User: This site on mitochondrial glutaredoxin-2 poses a mixed chemical problem: a patch of tyrosine, cysteine and proline is bordered by both positive and negative side chains. How can a 63-residue minibinder cover the patch while accommodating the charges?

Target: MGNQSSSDPEQLSMSKEFVEATIRDNKVVVFSKTYCPYCKMAKQQLNKYKGKYKEEPLIIEIENRKDCEQIQAILGKITGGRTVPRVFINGKCIGGGSETKAAEDSGQLKVMLSDAGAI

Starting binder: QFEAFARVAFPDEEDRAEFYRHYAFLLGMILNGIDVEEAKEDLQKLMRYAVRRFRESLARALQ

Computed backbone of the complex, before any changes:
Amino acid sequence: MGNQSSSDPEQLSMSKEFVEATIRDNKVVVFSKTYCPYCKMAKQQLNKYKGKYKEEPLIIEIENRKDCEQIQAILGKITGGRTVPRVFINGKCIGGGSETKAAEDSGQLKVMLSDAGAI
Amino acid sequence: QFEAFARVAFPDEEDRAEFYRHYAFLLGMILNGIDVEEAKEDLQKLMRYAVRRFRESLARALQ
């Protein structure tokens, strides 16, 4: 059984390209794992705007991807934290589940989503 | 030993800490009767992921 080594430059380059393009091309992105309670917390906050989205949040579940480790490494480099969730609005990381909830509680989540044109 | 398994599956300290946090959170939900069916399903998903990481780490060591 082959593995996707973190030292494979072609695989790492492909994963970096995927992460960067995903963040660039989508107004709201959540890198997530399906079992993660904190990911569910982030999704719950974003789901408060269901029905108002012009572009629905893109959810990338990573735990079953072959490049999961590379994606997490890239997220660590670009955001300072490699754990899920990692939430991006308009290309900017707003943090994880706690930060997303704090943004909702302060009213900033709505502002961020509106400024991005997502709602 | 559970710790030895986790060190092989998640050599990176941050990843290992994430695993422990998720495991403890989900087990705590089950033991306290909170969303038990969902938490059991999520714990199964977590453990499948961890076992896959463990197998991949062993495969890399054997190459």

Expert: The binder lays helices 2 and 3 against the target's Tyr35, Cys36, Pro37 and Tyr38. Its acidic residues meet target Lys33, Lys40 and Arg82, while its arginines reach target Glu63, Asn64 and Glu69. All structures and binding outcomes here are computed, with none measured.

User: How does a candidate with the binder edits p.Asp42Asn and p.Tyr49Phe fare?

Expert: It ties with the start in silico, so the start remains the running best. On helix 3, Asn42 still touches target Tyr35 but loses the salt bridge to Lys40. Phe49 keeps tyrosine's contacts with target Lys33, Tyr35, Glu63 and Cys68, suggesting that the ring supplies them without needing the hydroxyl.

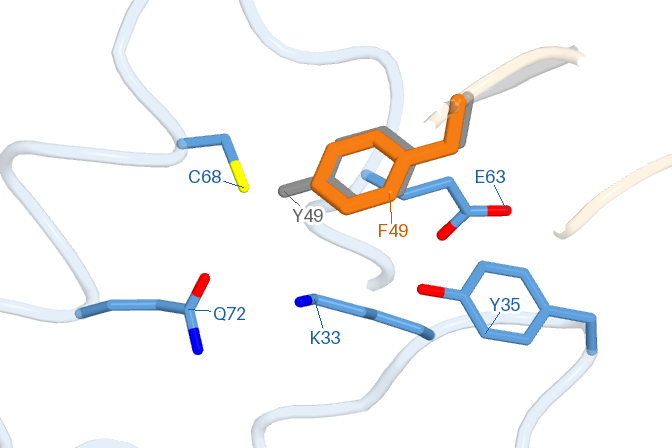
Edit p.Tyr49Phe, with the old side chain gray, the new one orange, and target Lys33, Tyr35, Glu63 and Cys68 blue. Throughout, dashed lines are the polar contacts of just the one model drawn; only those that persist from model to model count as bonds in the text.

User: What about p.Asp12Asn?

Expert: It brings a predicted gain and becomes the running best. This loop residue still rests against target Arg82 but gives up their salt bridge. Binder Asp15 also pairs with that arginine, so the charge may be dispensable, though the contacts don't explain the improvement.

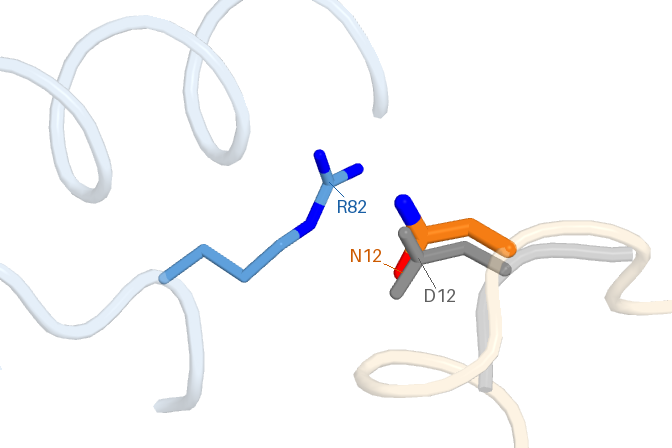
Edit p.Asp12Asn beside target Arg82.

User: And p.Asn12Gln, p.Arg52Tyr and p.Arg60His together?

Expert: That candidate underperforms in silico and is dropped. Gln12 only grazes target Arg82, and Tyr52, on helix 3, loses arginine's hydrogen bonds to target Asn64 and the Glu63 backbone. Binder position 60 has no lasting contact on either side of this comparison.

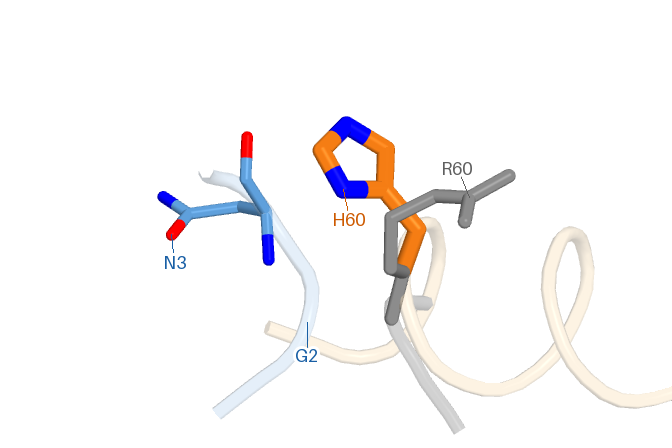
Edit p.Arg60His with target Gly2 and Asn3.

User: What happens with p.Leu31Glu, p.Asp42Ser and p.Ala50Phe?

Expert: They are predicted to impair binding, so the running best stands. Ser42 stays against target Tyr35 without bridging to Lys40. Binder positions 31 and 50 make no steady contact before or after, but could affect the fold, leaving the cause uncertain.

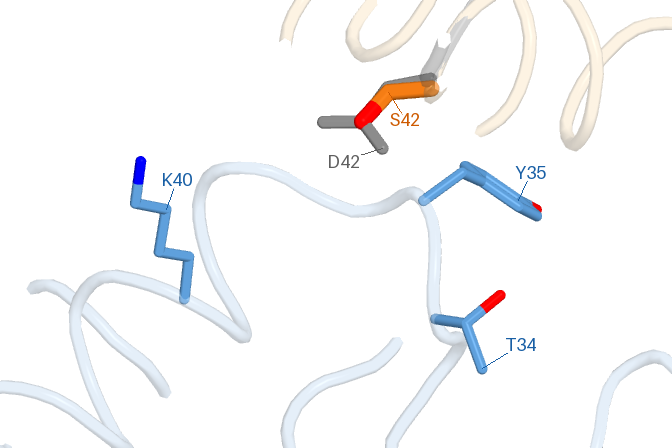
Edit p.Asp42Ser near target Thr34, Tyr35 and Lys40.

User: What does p.Arg52Ser do alone?

Expert: It gives a predicted loss and is set aside. Serine makes neither of arginine's hydrogen bonds to target Glu63 and Asn64, probably because it is too short to reach that loop.

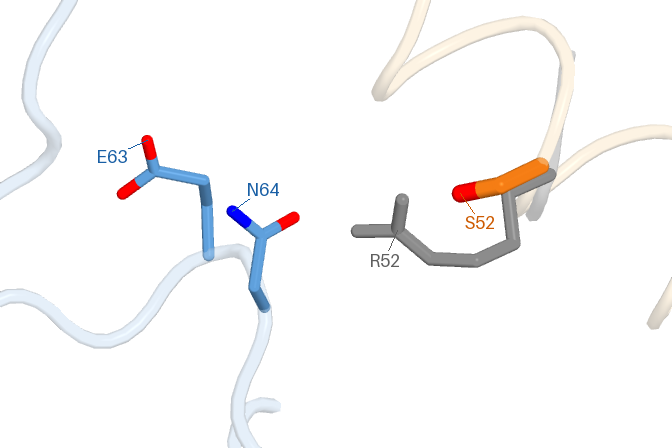
Edit p.Arg52Ser with target Glu63 and Asn64.

User: How about p.Asn12Phe with p.Asp42Leu?

Expert: The predicted loss is large, and neither is kept. Phe12 still meets target Arg82, and Leu42 meets target Tyr35 but cannot pair with Lys40. Binder Lys45 also leaves target Tyr35, while binder His22 picks up target Pro37. Neither edit can be blamed separately.

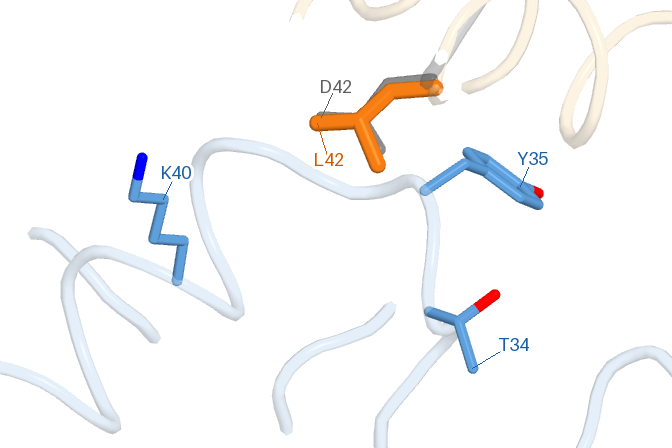
Edit p.Asp42Leu near target Thr34, Tyr35 and Lys40.

User: And p.His22Asn with p.Gln44Arg?

Expert: This pair outperforms the running best in silico, and both carry forward. On helix 2, histidine touches target Tyr35, Cys36 and Tyr38, whereas the smaller asparagine sits against Pro37. Binder position 44 has no steady contact in either form. That points toward position 22, without isolating it.

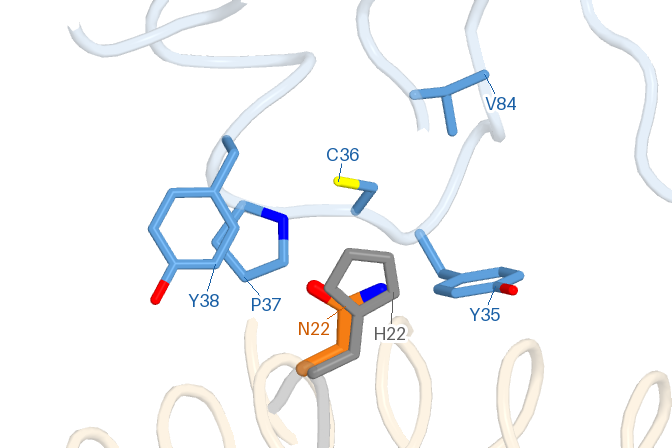
Edit p.His22Asn among target Tyr35, Cys36, Pro37 and Tyr38.

User: What comes of p.Asp42Tyr?

Expert: It is predicted to impair binding severely and is discarded. The ring spreads across target Tyr35, Cys36, Pro37 and Lys40, but the salt bridge goes. Binder Tyr49 and Arg53 also lose their packing against target Cys68 and Glu69, respectively, so the bulk may unsettle helix 3.

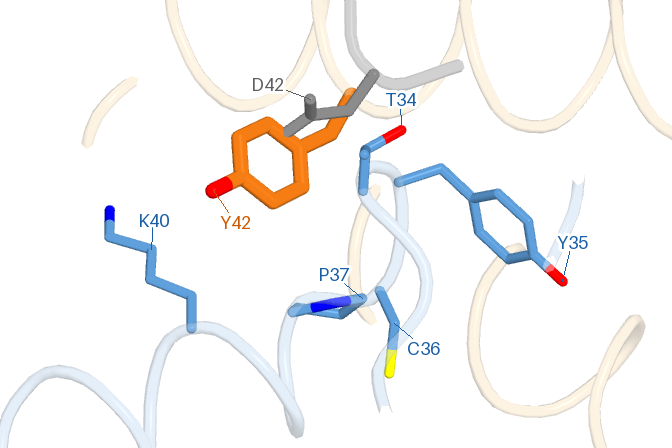
Edit p.Asp42Tyr with target Tyr35, Cys36, Pro37 and Lys40.

User: How do p.Glu14Ile and p.Asp42Lys compare?

Expert: They underperform by a wide margin in silico and are dropped. On helix 2, Ile14 still touches target Arg82 but loses the hydrogen bond to its backbone and the contact with Thr83. Binder Asn12 leaves that arginine too. Lys42 replaces a salt bridge with a like charge beside target Lys40, which probably repels it.

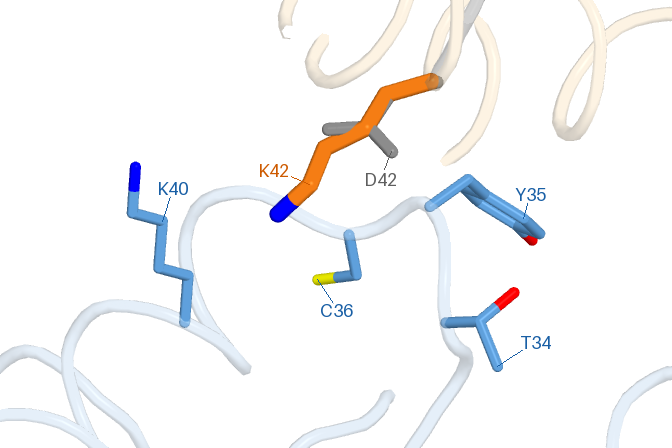
Edit p.Asp42Lys near target Tyr35, Cys36 and Lys40.

User: What about p.Glu14Lys with p.Glu38Leu?

Expert: A predicted loss leaves the running best unchanged. Lys14 stays against target Arg82 without the backbone hydrogen bond or the Thr83 contact. On helix 3, Leu38 forfeits glutamate's salt bridge to target Lys40. Either could contribute.

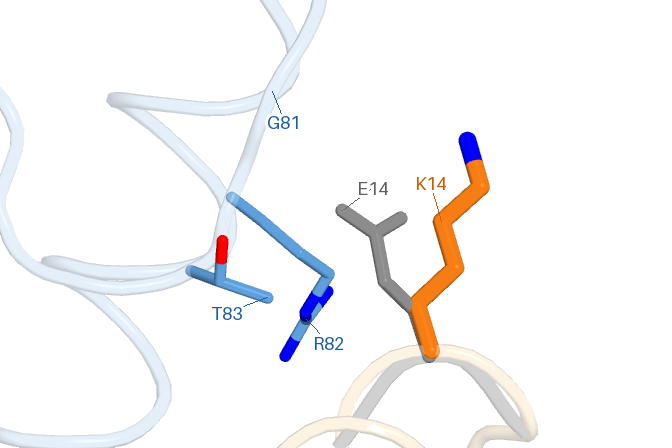
Edit p.Glu14Lys beside target Gly81, Arg82 and Thr83.

User: And p.Asp42Gln?

Expert: It produces a large predicted loss and is not kept. Glutamine retains target Tyr35 and loses the Lys40 bridge, but so does asparagine in the candidate that ties. The contacts don't explain that difference; the extra methylene may fit poorly.

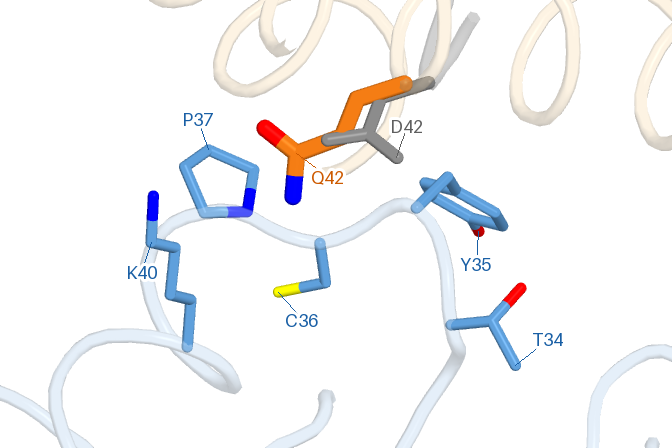
Edit p.Asp42Gln with target Tyr35, Cys36, Pro37 and Lys40.

User: How does p.Glu14Arg fare?

Expert: It underperforms in silico, so glutamate stays. Like isoleucine and lysine, arginine touches target Arg82 but lacks the backbone hydrogen bond and Thr83 contact. New links from binder Glu18 to target Gln72 and binder Arg60 to target Glu69 apparently fail to compensate.

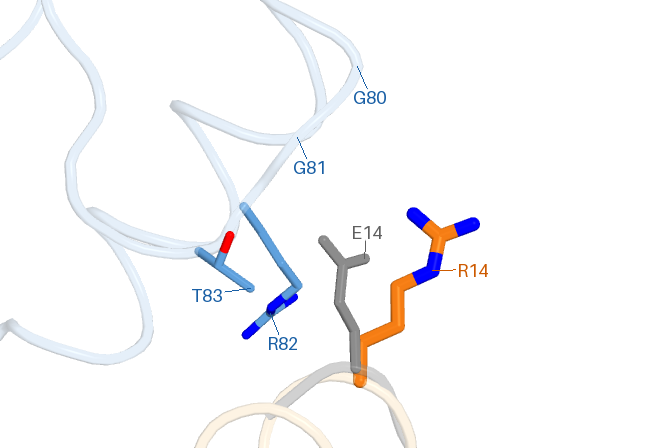
Edit p.Glu14Arg beside target Gly81, Arg82 and Thr83.

User: What follows from p.Asn22Leu and p.Arg52Thr?

Expert: Together they are predicted to impair binding greatly, and both are dropped. Leu22 trades target Pro37 for Tyr38, and Thr52 loses the bonds to target Glu63 and Asn64. Binder Glu18 also releases target Lys33 and Val84. Target Tyr38 loses binder Phe25 while gaining a hydrogen bond from binder Arg21, suggesting that helix 2 shifts.

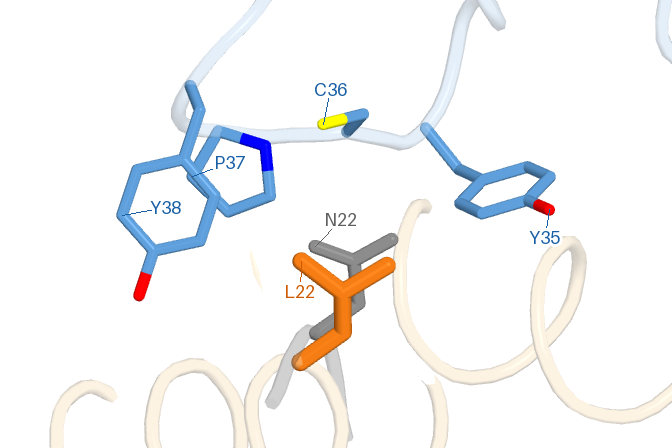
Edit p.Asn22Leu among target Tyr35, Cys36, Pro37 and Tyr38.

User: And p.Glu18Thr with p.Leu46Tyr?

Expert: A large predicted loss rules this candidate out. Thr18, on helix 2, keeps target Thr83 but loses the Lys33 salt bridge and Val84 backbone hydrogen bond, plausibly lacking charge and reach. Tyr46, on helix 3, keeps leucine's contact with target Tyr35. Binder Tyr49 gains a hydrogen bond to target Lys33, but packing contacts with target Cys68, Glu69 and Arg82 are lost.

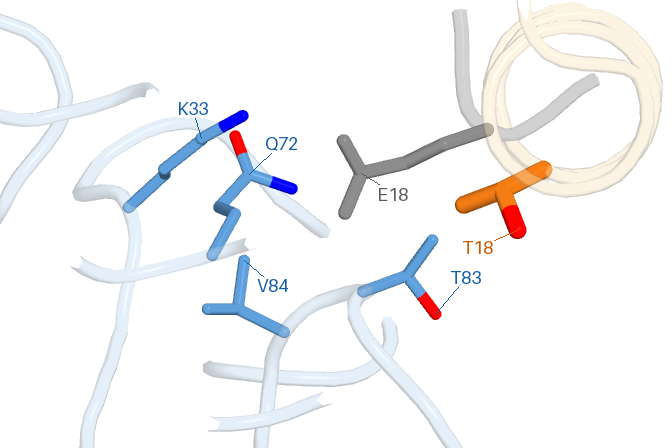
Edit p.Glu18Thr with target Lys33, Gln72, Thr83 and Val84.

User: What does p.Asp42Asn do alone?

Expert: Predicted binding is about unchanged, and the running best keeps aspartate. Asparagine holds target Tyr35 without the Lys40 bridge. Since these side chains are similar in size and shape, geometry seems to matter more here than negative charge.

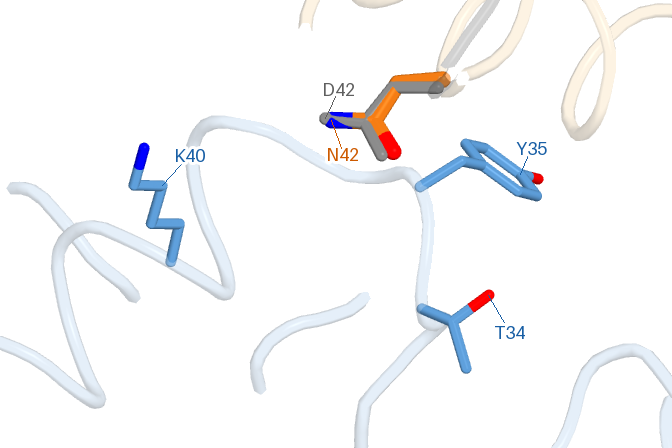
Edit p.Asp42Asn near target Thr34, Tyr35 and Lys40.

User: How about p.Phe25Tyr, p.Lys45Asn and p.Arg52Leu?

Expert: This candidate underperforms heavily in silico and is discarded. Tyr25, on helix 2, still covers target Pro37 and Tyr38, and Asn45, on helix 3, still meets target Tyr35. Leu52 cannot make arginine's hydrogen bonds to target Glu63 and Asn64, a likely contributor, though the other edits may matter.

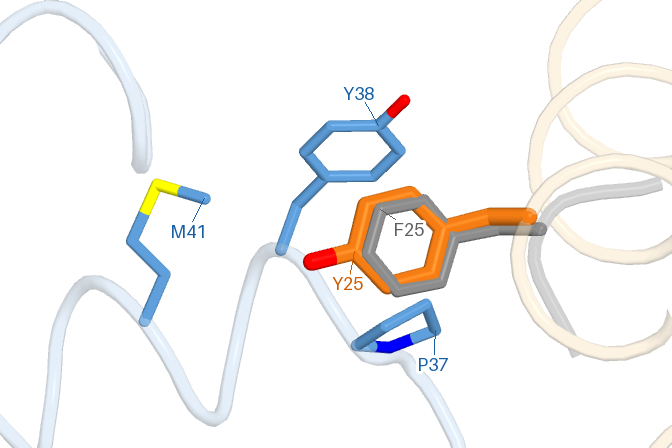
Edit p.Phe25Tyr beside target Pro37, Tyr38 and Met41.

User: And p.Tyr23Arg with p.Asp42Ser?

Expert: The result is a predicted loss, so neither carries forward. Binder position 23 has no steady contact either way, and Ser42 keeps target Tyr35 without the Lys40 bridge. Asparagine tolerates that absence, so serine's smaller size or an indirect effect of Arg23 may be responsible.

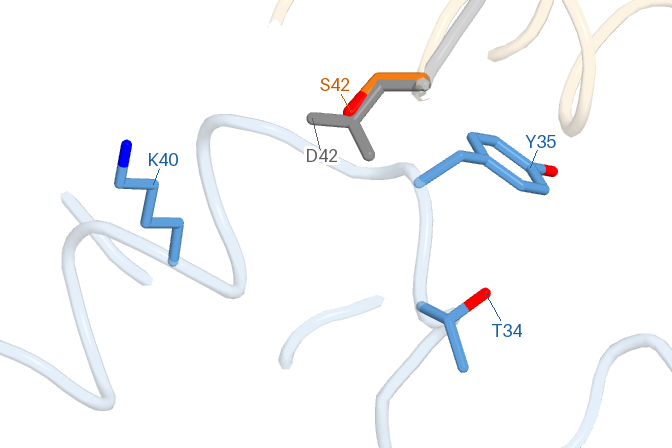
Edit p.Asp42Ser with target Thr34, Tyr35 and Lys40.

User: What happens with p.Gln1Asp, p.Asn22Asp and p.Leu26Ile?

Expert: They are predicted to improve binding, giving a new running best. Asp22 adds target Tyr35 and Cys36 to its Pro37 contact, Ile26 on helix 2 keeps target Pro37, and binder position 1 stays off the interface. Binder Glu18 and Arg21 gain hydrogen bonds to target Gln72 and the Val84 backbone, respectively, and binder Arg60 pairs with target Glu69. Helix 2 may sit more snugly, but no edit earns sole credit.

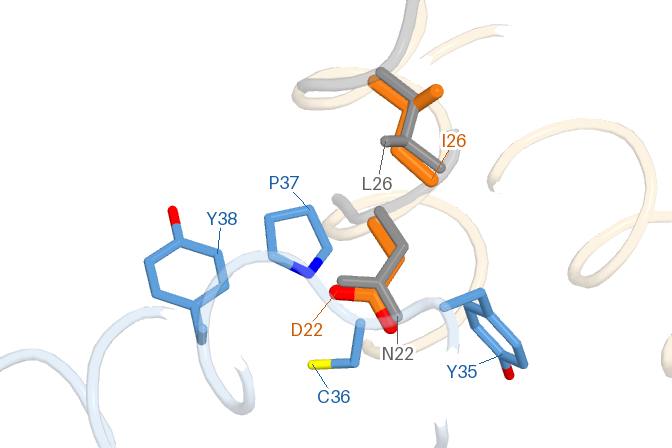
Edits p.Asn22Asp and p.Leu26Ile among target Tyr35, Cys36, Pro37 and Tyr38.

User: Where does that leave the design?

Expert: That candidate is the overall best, with a large predicted gain over the start. It carries p.Gln1Asp, p.Asp12Asn, p.His22Asp, p.Leu26Ile and p.Gln44Arg, and its interface is confidently modelled, although binder Asp15 and Glu56 lie near the like-charged target Glu69.

Final binder: DFEAFARVAFPNEEDRAEFYRDYAFILGMILNGIDVEEAKEDLRKLMRYAVRRFRESLARALQ

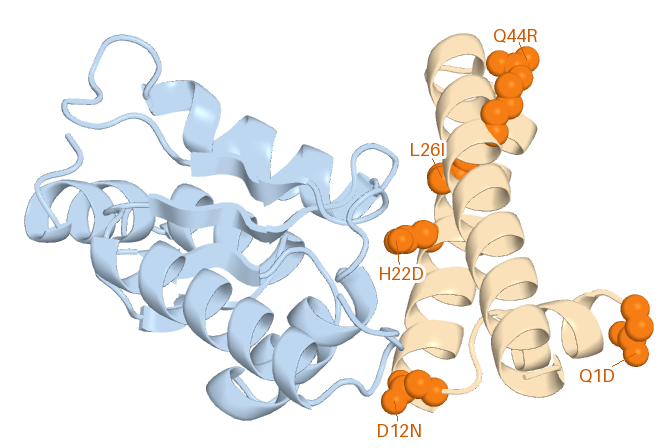
The final complex, with the target pale blue, the binder pale orange, and side chains differing from the start as orange spheres.

User: What does this target want from a binder?

Expert: The predictions favor a nonpolar cover surrounded by well-placed polar groups. Binder Phe25 and Ile26 cover target Pro37, while binder Leu46 and an aromatic ring at 49 meet target Tyr35. Around them, binder Glu14, Glu18 and Arg52 use long, charged side chains to hydrogen-bond to the target's backbone, with single edits supporting 14 and 52.

They also favor asparagine at binder position 12, aspartate or asparagine at 42 and, less certainly, a small polar residue at 22. They argue against a positive charge at 14, replacing Arg52, or putting anything longer or bulkier at 42, even when it touches more of the target.